The target is the peptidoglycan binding-like domain-containing protein from Actinomadura craniellae.

Target sequence: MWQYILYADNNMLWSEVDCVFGGGTAAATRQWQRAEGLTADGVVGPNTRGRADNYLAANGTAVTYFGATGTLSFTRSSGAGYYYYNGIRITYNRSGGTLPGC

Starting binder sequence: SREEIIRDLSAYMARVVRLLVAILSQVRDLEELERRYRAARELFERVAERMRRQVERDPELERALDRIVEEGRRGLRRGFEERYEEVARANN

Folding the sequences together gives this model.
């Protein structure tokens, strides 16, 4: 989910979305954080997630992220803490590892 | 072109308003509707501020965006008022 948000806010190209939290993602995260007036540490912590939540709106299980130039639609799994994008299960607060960290 | 950019900004703002109004259209309680409207306005203004950053240093685009945002703000208020009347009638 986080890389999709970076893409929606023009911090990452779609071709760079690989669901792996590496150095490129950390740099894009710092750019995002600076634009939002946060400490630009490149880490998706509670302050960064909380700020991004200001651009989310839920309508039932449908969750829309209102990016700088476009919207993304996710489906929230009830009680499981997952999101779905185009049928792909993702997590909001995951960064890197063996699972899709989008 | 500048005309294409203005069209794209207008289309995006219209989509933002439609999505926010759709959220309000599901609310059946007047107090919750007022709270949801306030939250929707805050989100709308945050999106508008982000859009302004995309066009900074271009006075013609800035002026066009000002008009687009004002139209969007009115559209959101209208959607809220329409839903408020529907809920008020349904409750009494």

Every structure and every change in binding described here is predicted by computation, not measured.

## Step 1: Gln54

What does p.Gln54Arg, in the binder's second helix, do to the starting design?

It is computed to be about neutral. The starting design has no reliably predicted position on the target, whereas the variant is modelled with Arg54 forming a salt bridge to target Glu36 and resting against target Ala68. An attractive charge pair in a model therefore need not mean a better design. The starting design remains the reference, the best design so far, on which each new swap is made and judged.

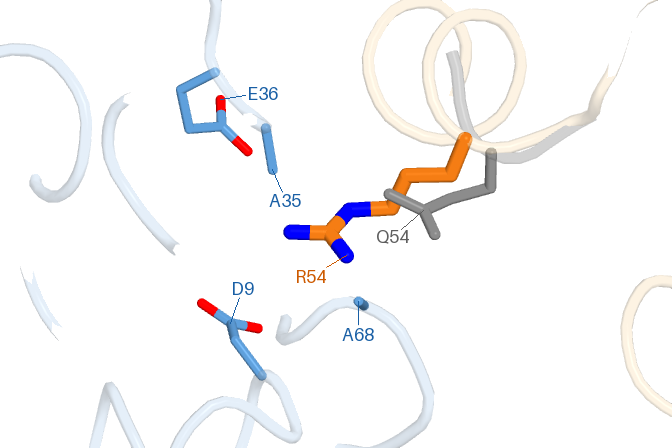
Close-up of p.Gln54Arg with the old binder laid onto the new pose, showing the old side chain in gray, the new one in orange and target Asp9, Ala35, Glu36 and Ala68 in blue. The close-ups each come from a single predicted structure, whose polar contacts are dashed; a bond that most other predictions lack is treated as absent in the text.

## Step 2: Gln26

How does the binder fare with p.Gln26His in its first helix?

Predicted binding stays about the same. A flexible amide gives way to an imidazole ring, both polar and able to form hydrogen bonds. Neither version docks with enough certainty for their contacts to be compared, and the reference keeps Gln26.

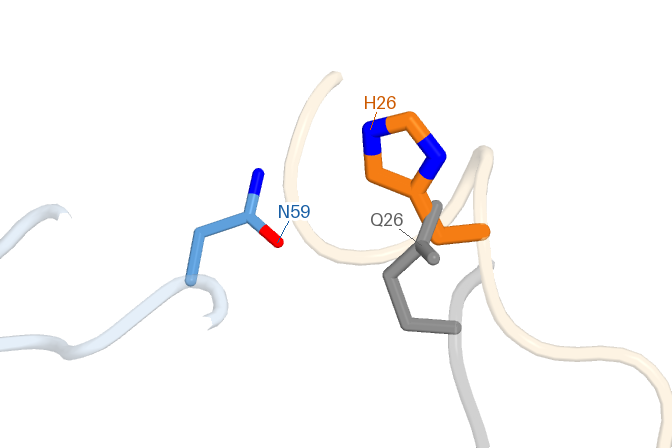
The p.Gln26His swap, shown with target Asn59.

## Step 3: Arg36

Does p.Arg36Lys, an exchange of basic residues in the binder's second helix, make a difference?

It is expected neither to help nor to hurt. Lysine preserves the positive charge and much of the reach of arginine, which may be why so little changes. The binder's placement is uncertain with either residue, and Arg36 stays.

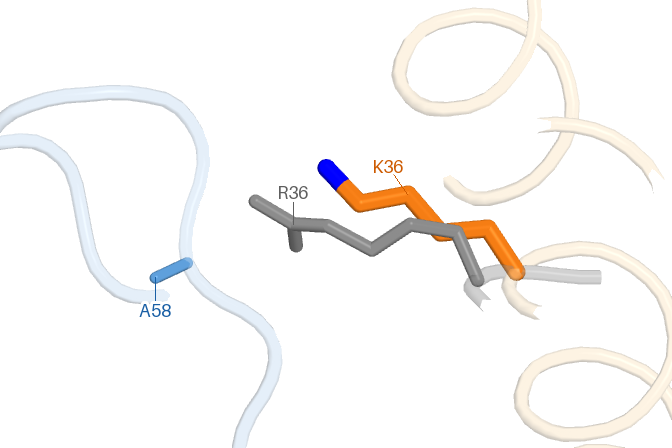
A view of p.Arg36Lys with target Ala58.

## Step 4: Tyr12

What follows when p.Tyr12Ala trims a side chain on the binder's first helix?

The swap is expected to hurt. Alanine leaves only a methyl group where tyrosine offers an aromatic ring and a hydroxyl. Lost packing surface or hydrogen bonding is a reasonable guess, although neither complex is modelled firmly enough to identify a partner. Tyr12 is retained.

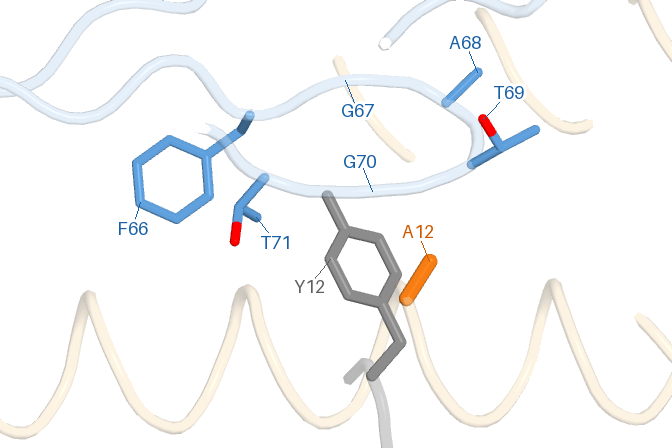
The site of p.Tyr12Ala, with target residues Phe66 through Thr71.

## Step 5: Leu43

How is p.Leu43Ser received in the binder's second helix?

It is computed to be unfavorable. Serine is small, polar and less inclined to form a helix than leucine, so the cost could lie in hydrophobic contact or in the helix itself. Without a dependable arrangement for either complex, these explanations cannot be separated. The reference keeps its leucine.

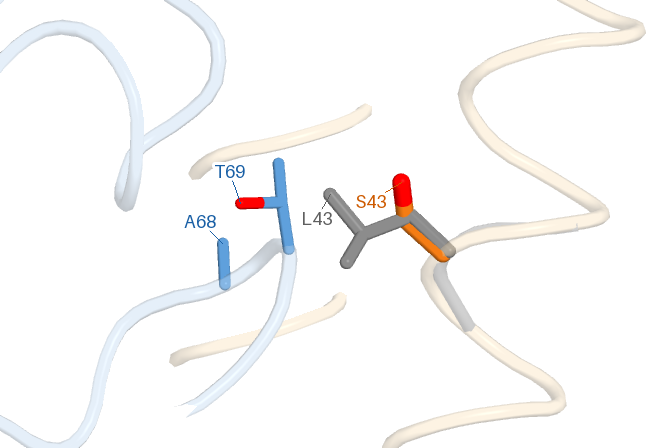
Close-up of p.Leu43Ser with target Ala68 and Thr69, the old binder superimposed on the new pose.

## Step 6: Val16

What is the effect of p.Val16Tyr, which puts an aromatic ring on the binder's first helix?

This swap is expected to hurt binding. Tyrosine is much larger than valine and ends in a polar group, so the position may prefer something compact and nonpolar. That is an inference from chemistry alone, since docking is unresolved before and after. Val16 remains.

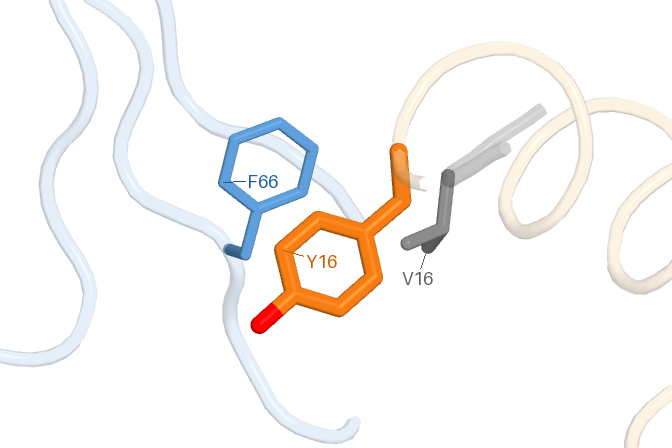
The p.Val16Tyr swap, drawn with target Phe66.

## Step 7: Ala22

Does p.Ala22Thr, farther along the binder's first helix, shift the prediction?

The computed effect is negligible. Threonine adds a hydroxyl and a branch close to the backbone, but no charge. The binder still lacks a well-defined place on the target, and the swap is not carried forward.

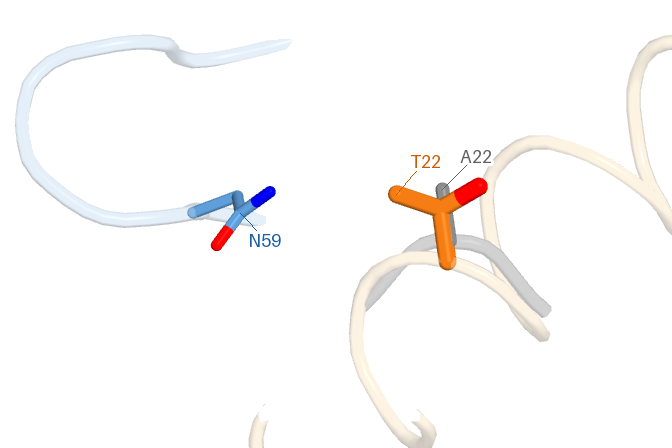
A view of p.Ala22Thr with target Asn59.

## Step 8: Leu43

What happens when p.Leu43Tyr gives the binder's second helix a larger side chain?

The change is computed to be unfavorable. Neither model supplies trustworthy contacts, but a smaller and a larger residue have now both fallen short of leucine. This suggests that its shape or its wholly nonpolar character matters more than sheer bulk. The reference is unchanged.

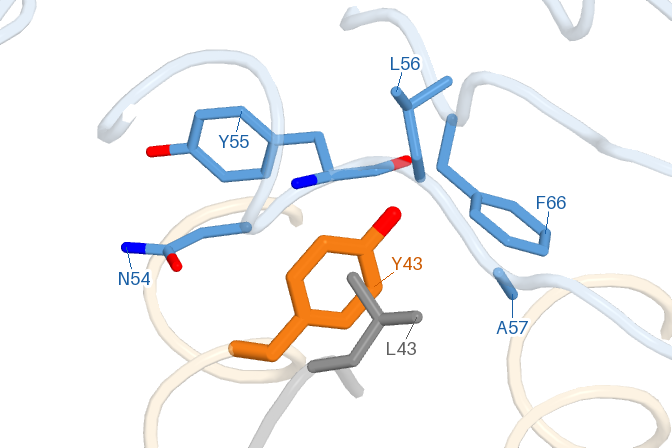
The site of p.Leu43Tyr, with target Asn54, Tyr55, Leu56, Ala57 and Phe66.

## Step 9: Leu43

And what of p.Leu43His, with a smaller ring at the same binder position?

It too is expected to hurt, and the binding geometry again stays uncertain. Serine, tyrosine and histidine differ widely in size, yet each brings a polar group and gives up leucine's branched hydrocarbon. The simplest inference is that this position prefers an aliphatic side chain. Leu43 stays.

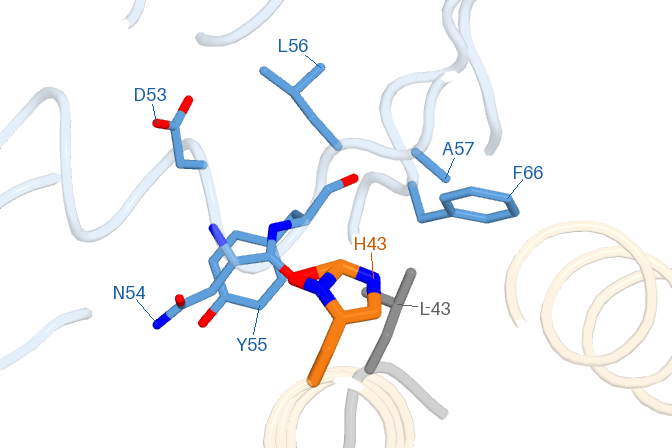
Close-up of p.Leu43His with target Asp53 through Ala57 and Phe66.

## Step 10: Ala22

How does the design respond to p.Ala22Glu, which adds a negative charge to the binder's first helix?

The swap is expected to help greatly. With alanine the binder has no settled position, while with glutamate it adopts a confidently modelled one. Yet Glu22 only grazes Asn59, on a strand of the target, so its direct contact does not explain so large a gain.

The effect may be indirect. Glutamate suits helices and is comfortable in water, and its charge could favor one orientation of the binder in a way that neutral alanine and threonine do not. This variant becomes the reference.

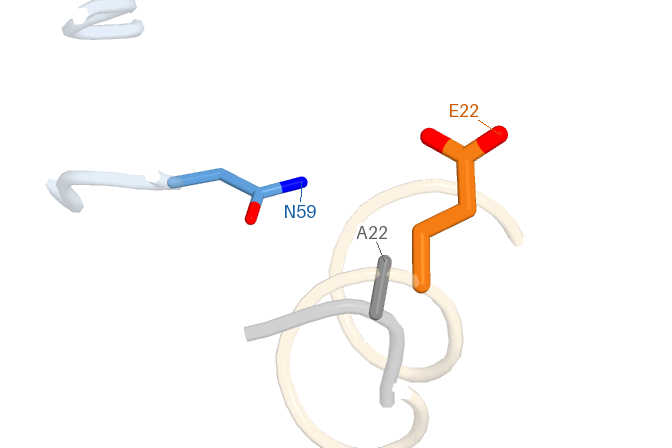
The p.Ala22Glu swap, shown with target Asn59.

## Step 11: Glu22

What does p.Glu22Tyr, trading charge for an aromatic ring, do to the new reference?

It is computed to be strongly unfavorable. Binder Tyr22 brushes target Asn59 much as glutamate does, so the contacts leave the difference unexplained. The result fits the idea that charge matters more here than the surface a side chain offers. Glu22 is kept.

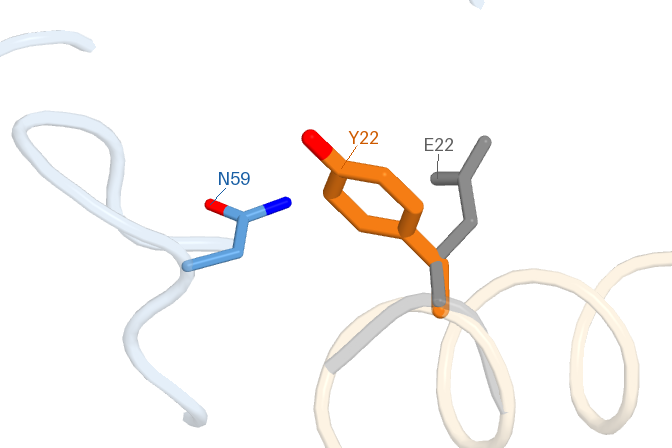
A view of p.Glu22Tyr with target Asn59.

## Step 12: Arg46

What comes of shortening a side chain on the binder's second helix with p.Arg46Ser?

This is expected to hurt badly. Arg46 lies against Asn54 and Tyr55 in a target helix and hydrogen bonds to the backbone of that asparagine. Serine keeps only the contact with Tyr55, probably because it is too short to reach as far.

The changes also spread. Binder Leu43 gains contact with target Ala57, but binder Tyr12, Arg15 and Val47 lose their packing against target Gly67, Asn86 and Phe66, respectively. Arg46 thus appears to help seat both helices, and the reference retains it.

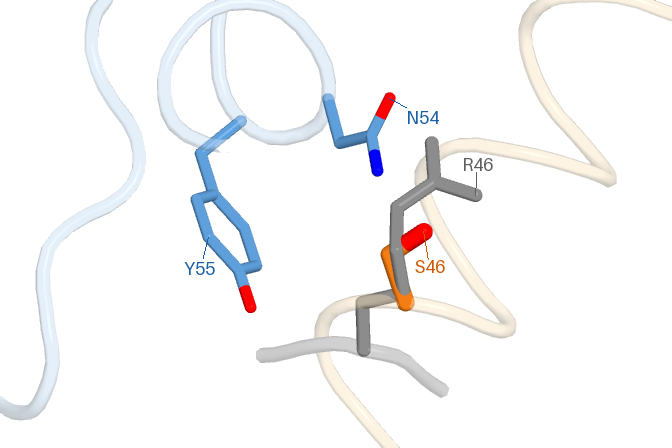
The site of p.Arg46Ser, with target Asn54 and Tyr55.

## Step 13: Glu22

How does p.Glu22Leu, a hydrophobic swap in the binder's first helix, compare with the reference?

It is computed to be unfavorable by a wide margin. Glutamate's light touch on target Asn59 disappears, and Leu22 finds no lasting partner. Binder Gln26 gains a hydrogen bond to Asn59, but binder Tyr12 loses its packing against target Gly67 and its hydrogen bond to the backbone of target Gly70. Binder Arg15 also stops leaning on target Asn86.

Leucine forms helices readily, so helix preference alone is unlikely to account for glutamate's advantage. The distant losses suggest that position 22 influences how the whole helix sits. Glu22 stays.

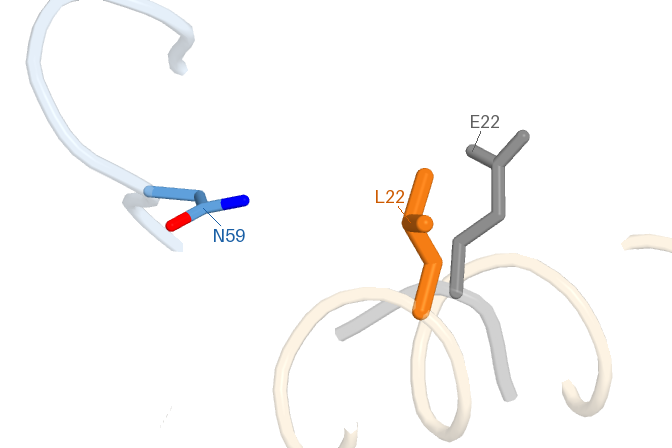
Close-up of p.Glu22Leu with target Asn59.

## Step 14: Leu20

What does the binder's first helix make of p.Leu20Trp?

The swap is expected to hurt severely. Leu20 rests against Phe66, on a target strand, in a snug pairing of nonpolar side chains. With tryptophan, the binder can no longer be placed reliably at all. The large, rigid indole probably does not fit the space that leucine fills, so the reference keeps Leu20.

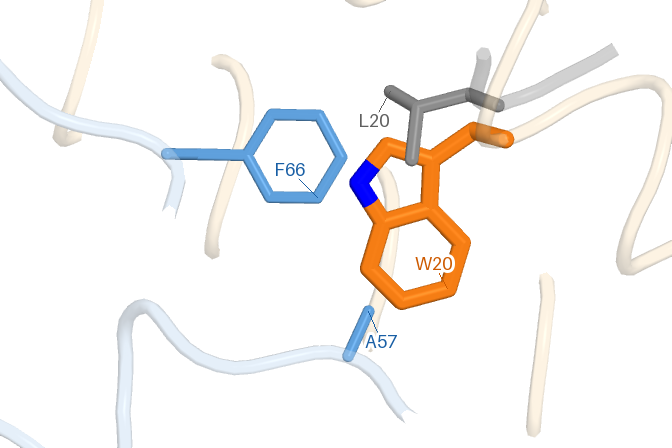
The p.Leu20Trp swap, drawn with target Ala57 and Phe66.

## Step 15: Arg50

Does it matter when p.Arg50Lys exchanges one positive side chain for another in the binder's second helix?

Yes, the swap is computed to be favorable. Arg50 forms salt bridges with target Asp9 and Glu36, lies against target Tyr55 and Ala68, and hydrogen bonds to target Tyr65 and the backbone of Phe66. Lys50 gives up the bridge to Glu36, keeps the rest, and adds packing against target Asp9 and Gly67. Nearby, binder Arg53 gains contact with target Ala35.

Lysine's compact charged tip may fit this site better than arginine's broad guanidinium group, enough to outweigh the lost salt bridge. The variant, carrying both Glu22 and Lys50, becomes the reference.

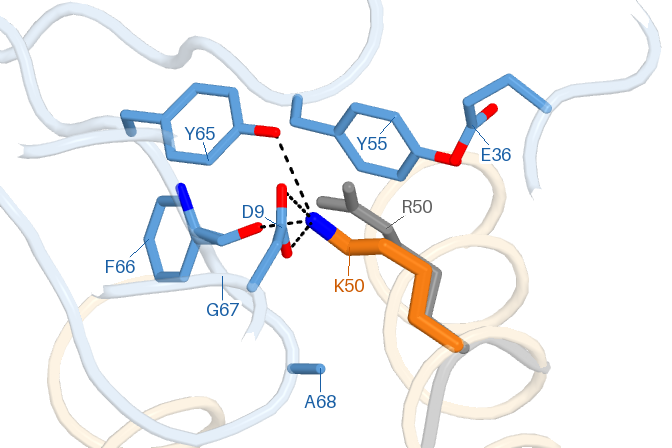
The site of p.Arg50Lys, with target Asp9, Glu36, Tyr55 and Tyr65 through Ala68.

## Step 16: Tyr12

How does p.Tyr12His, which puts a smaller ring on the binder's first helix, turn out?

It is expected to hurt a great deal. Tyr12 lies along the target loop from Gly67 to Gly70 and the adjoining Thr71, hydrogen bonding to the backbones of Gly67 and Gly70. Histidine keeps the bond to Gly67 and adds one to the Ala68 backbone, but loses the bond to Gly70 and the packing against Gly67 and Thr71. Elsewhere, binder Gln54 gains contact with target Thr69, while binder Arg15 loses its packing against target Asn86.

Glycines leave a loop's backbone accessible to a flat ring. Since alanine also fares poorly here, tyrosine's full length seems necessary to span this stretch. Tyr12 remains.

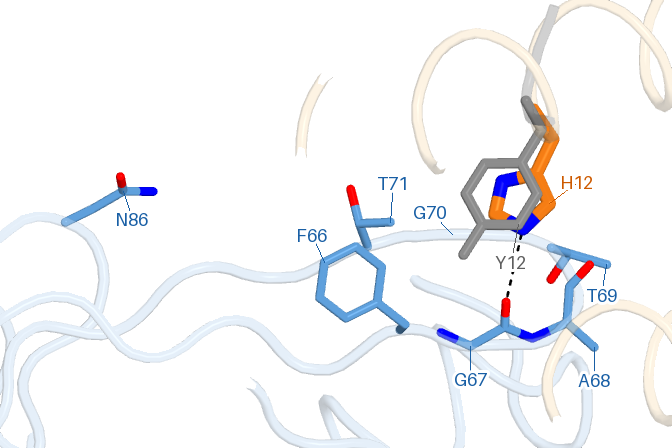
Close-up of p.Tyr12His with target Phe66 through Thr71 and Asn86.

## Step 17: Glu22

What is the result of p.Glu22Pro in the binder's first helix?

The swap is computed to be unfavorable. Proline, like glutamate, only skims target Asn59, but neighboring binder Ile23 loses its packing against that residue, while binder Leu43 gains contact with target Ala57. Proline removes the charge and cannot donate a backbone hydrogen bond to the helix, and either could contribute. The contacts do not make clear why it costs less than tyrosine or leucine, though those swaps are judged against an earlier reference. Glu22 is retained.

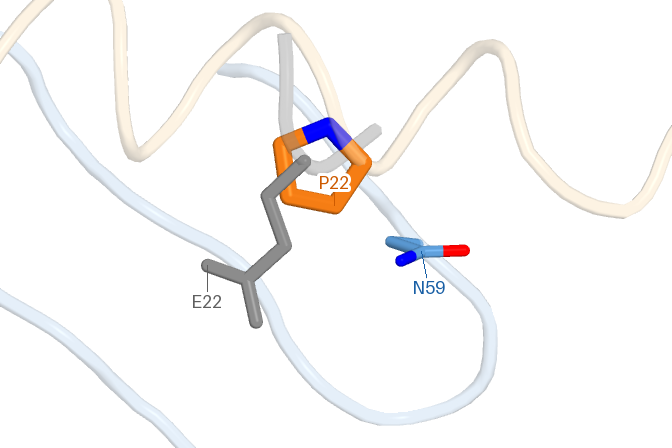
A view of p.Glu22Pro with target Asn59.

## The design and its interface

The best design overall comes from step 15 and carries p.Ala22Glu/p.Arg50Lys. It is predicted to bind far better than the start, with a confidently modelled interface.

Final binder sequence: SREEIIRDLSAYMARVVRLLVEILSQVRDLEELERRYRAARELFERVAEKMRRQVERDPELERALDRIVEEGRRGLRRGFEERYEEVARANN

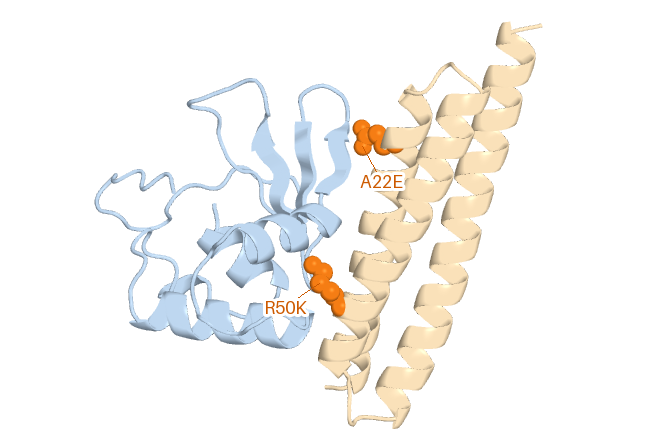
The whole final complex, with the target in pale blue, the binder in pale orange and the side chains changed by p.Ala22Glu/p.Arg50Lys as orange spheres.

The predictions favor a binder whose two helices surround target Phe66 with moderately sized aliphatic side chains. Binder Val16, Leu19, Leu20, Leu43 and Val47 fill this role, with Leu19 also reaching target Thr71 and Leu43 reaching target Tyr55. Beside this patch, binder Ile23 meets target Asn59.

Around that nonpolar center, they favor long side chains that both pack and hydrogen bond, often to the target's backbone. On the binder, this means tyrosine at 12 for the target's Gly67 to Gly70 loop, arginine at 46 for target Asn54 and Tyr55, and lysine at 50 for target Asp9, Tyr65 and Phe66. Further modelled links join binder Arg15 to target Thr71 and Asn86, binder Arg53 to target Ala35 and Glu36, and binder Gln54 to target Asn10 and Ala68. At binder position 22, glutamate is preferred over every alternative tried, despite its minimal contact with the target.

The predictions argue against bulky rings at binder positions 16 and 20, polar or aromatic replacements for Leu43, shorter side chains at 12 and 46, and uncharged replacements for Glu22. They also suggest judging a salt bridge by the fit of the whole side chain, since one can appear without benefit and another can be lost in a favorable swap.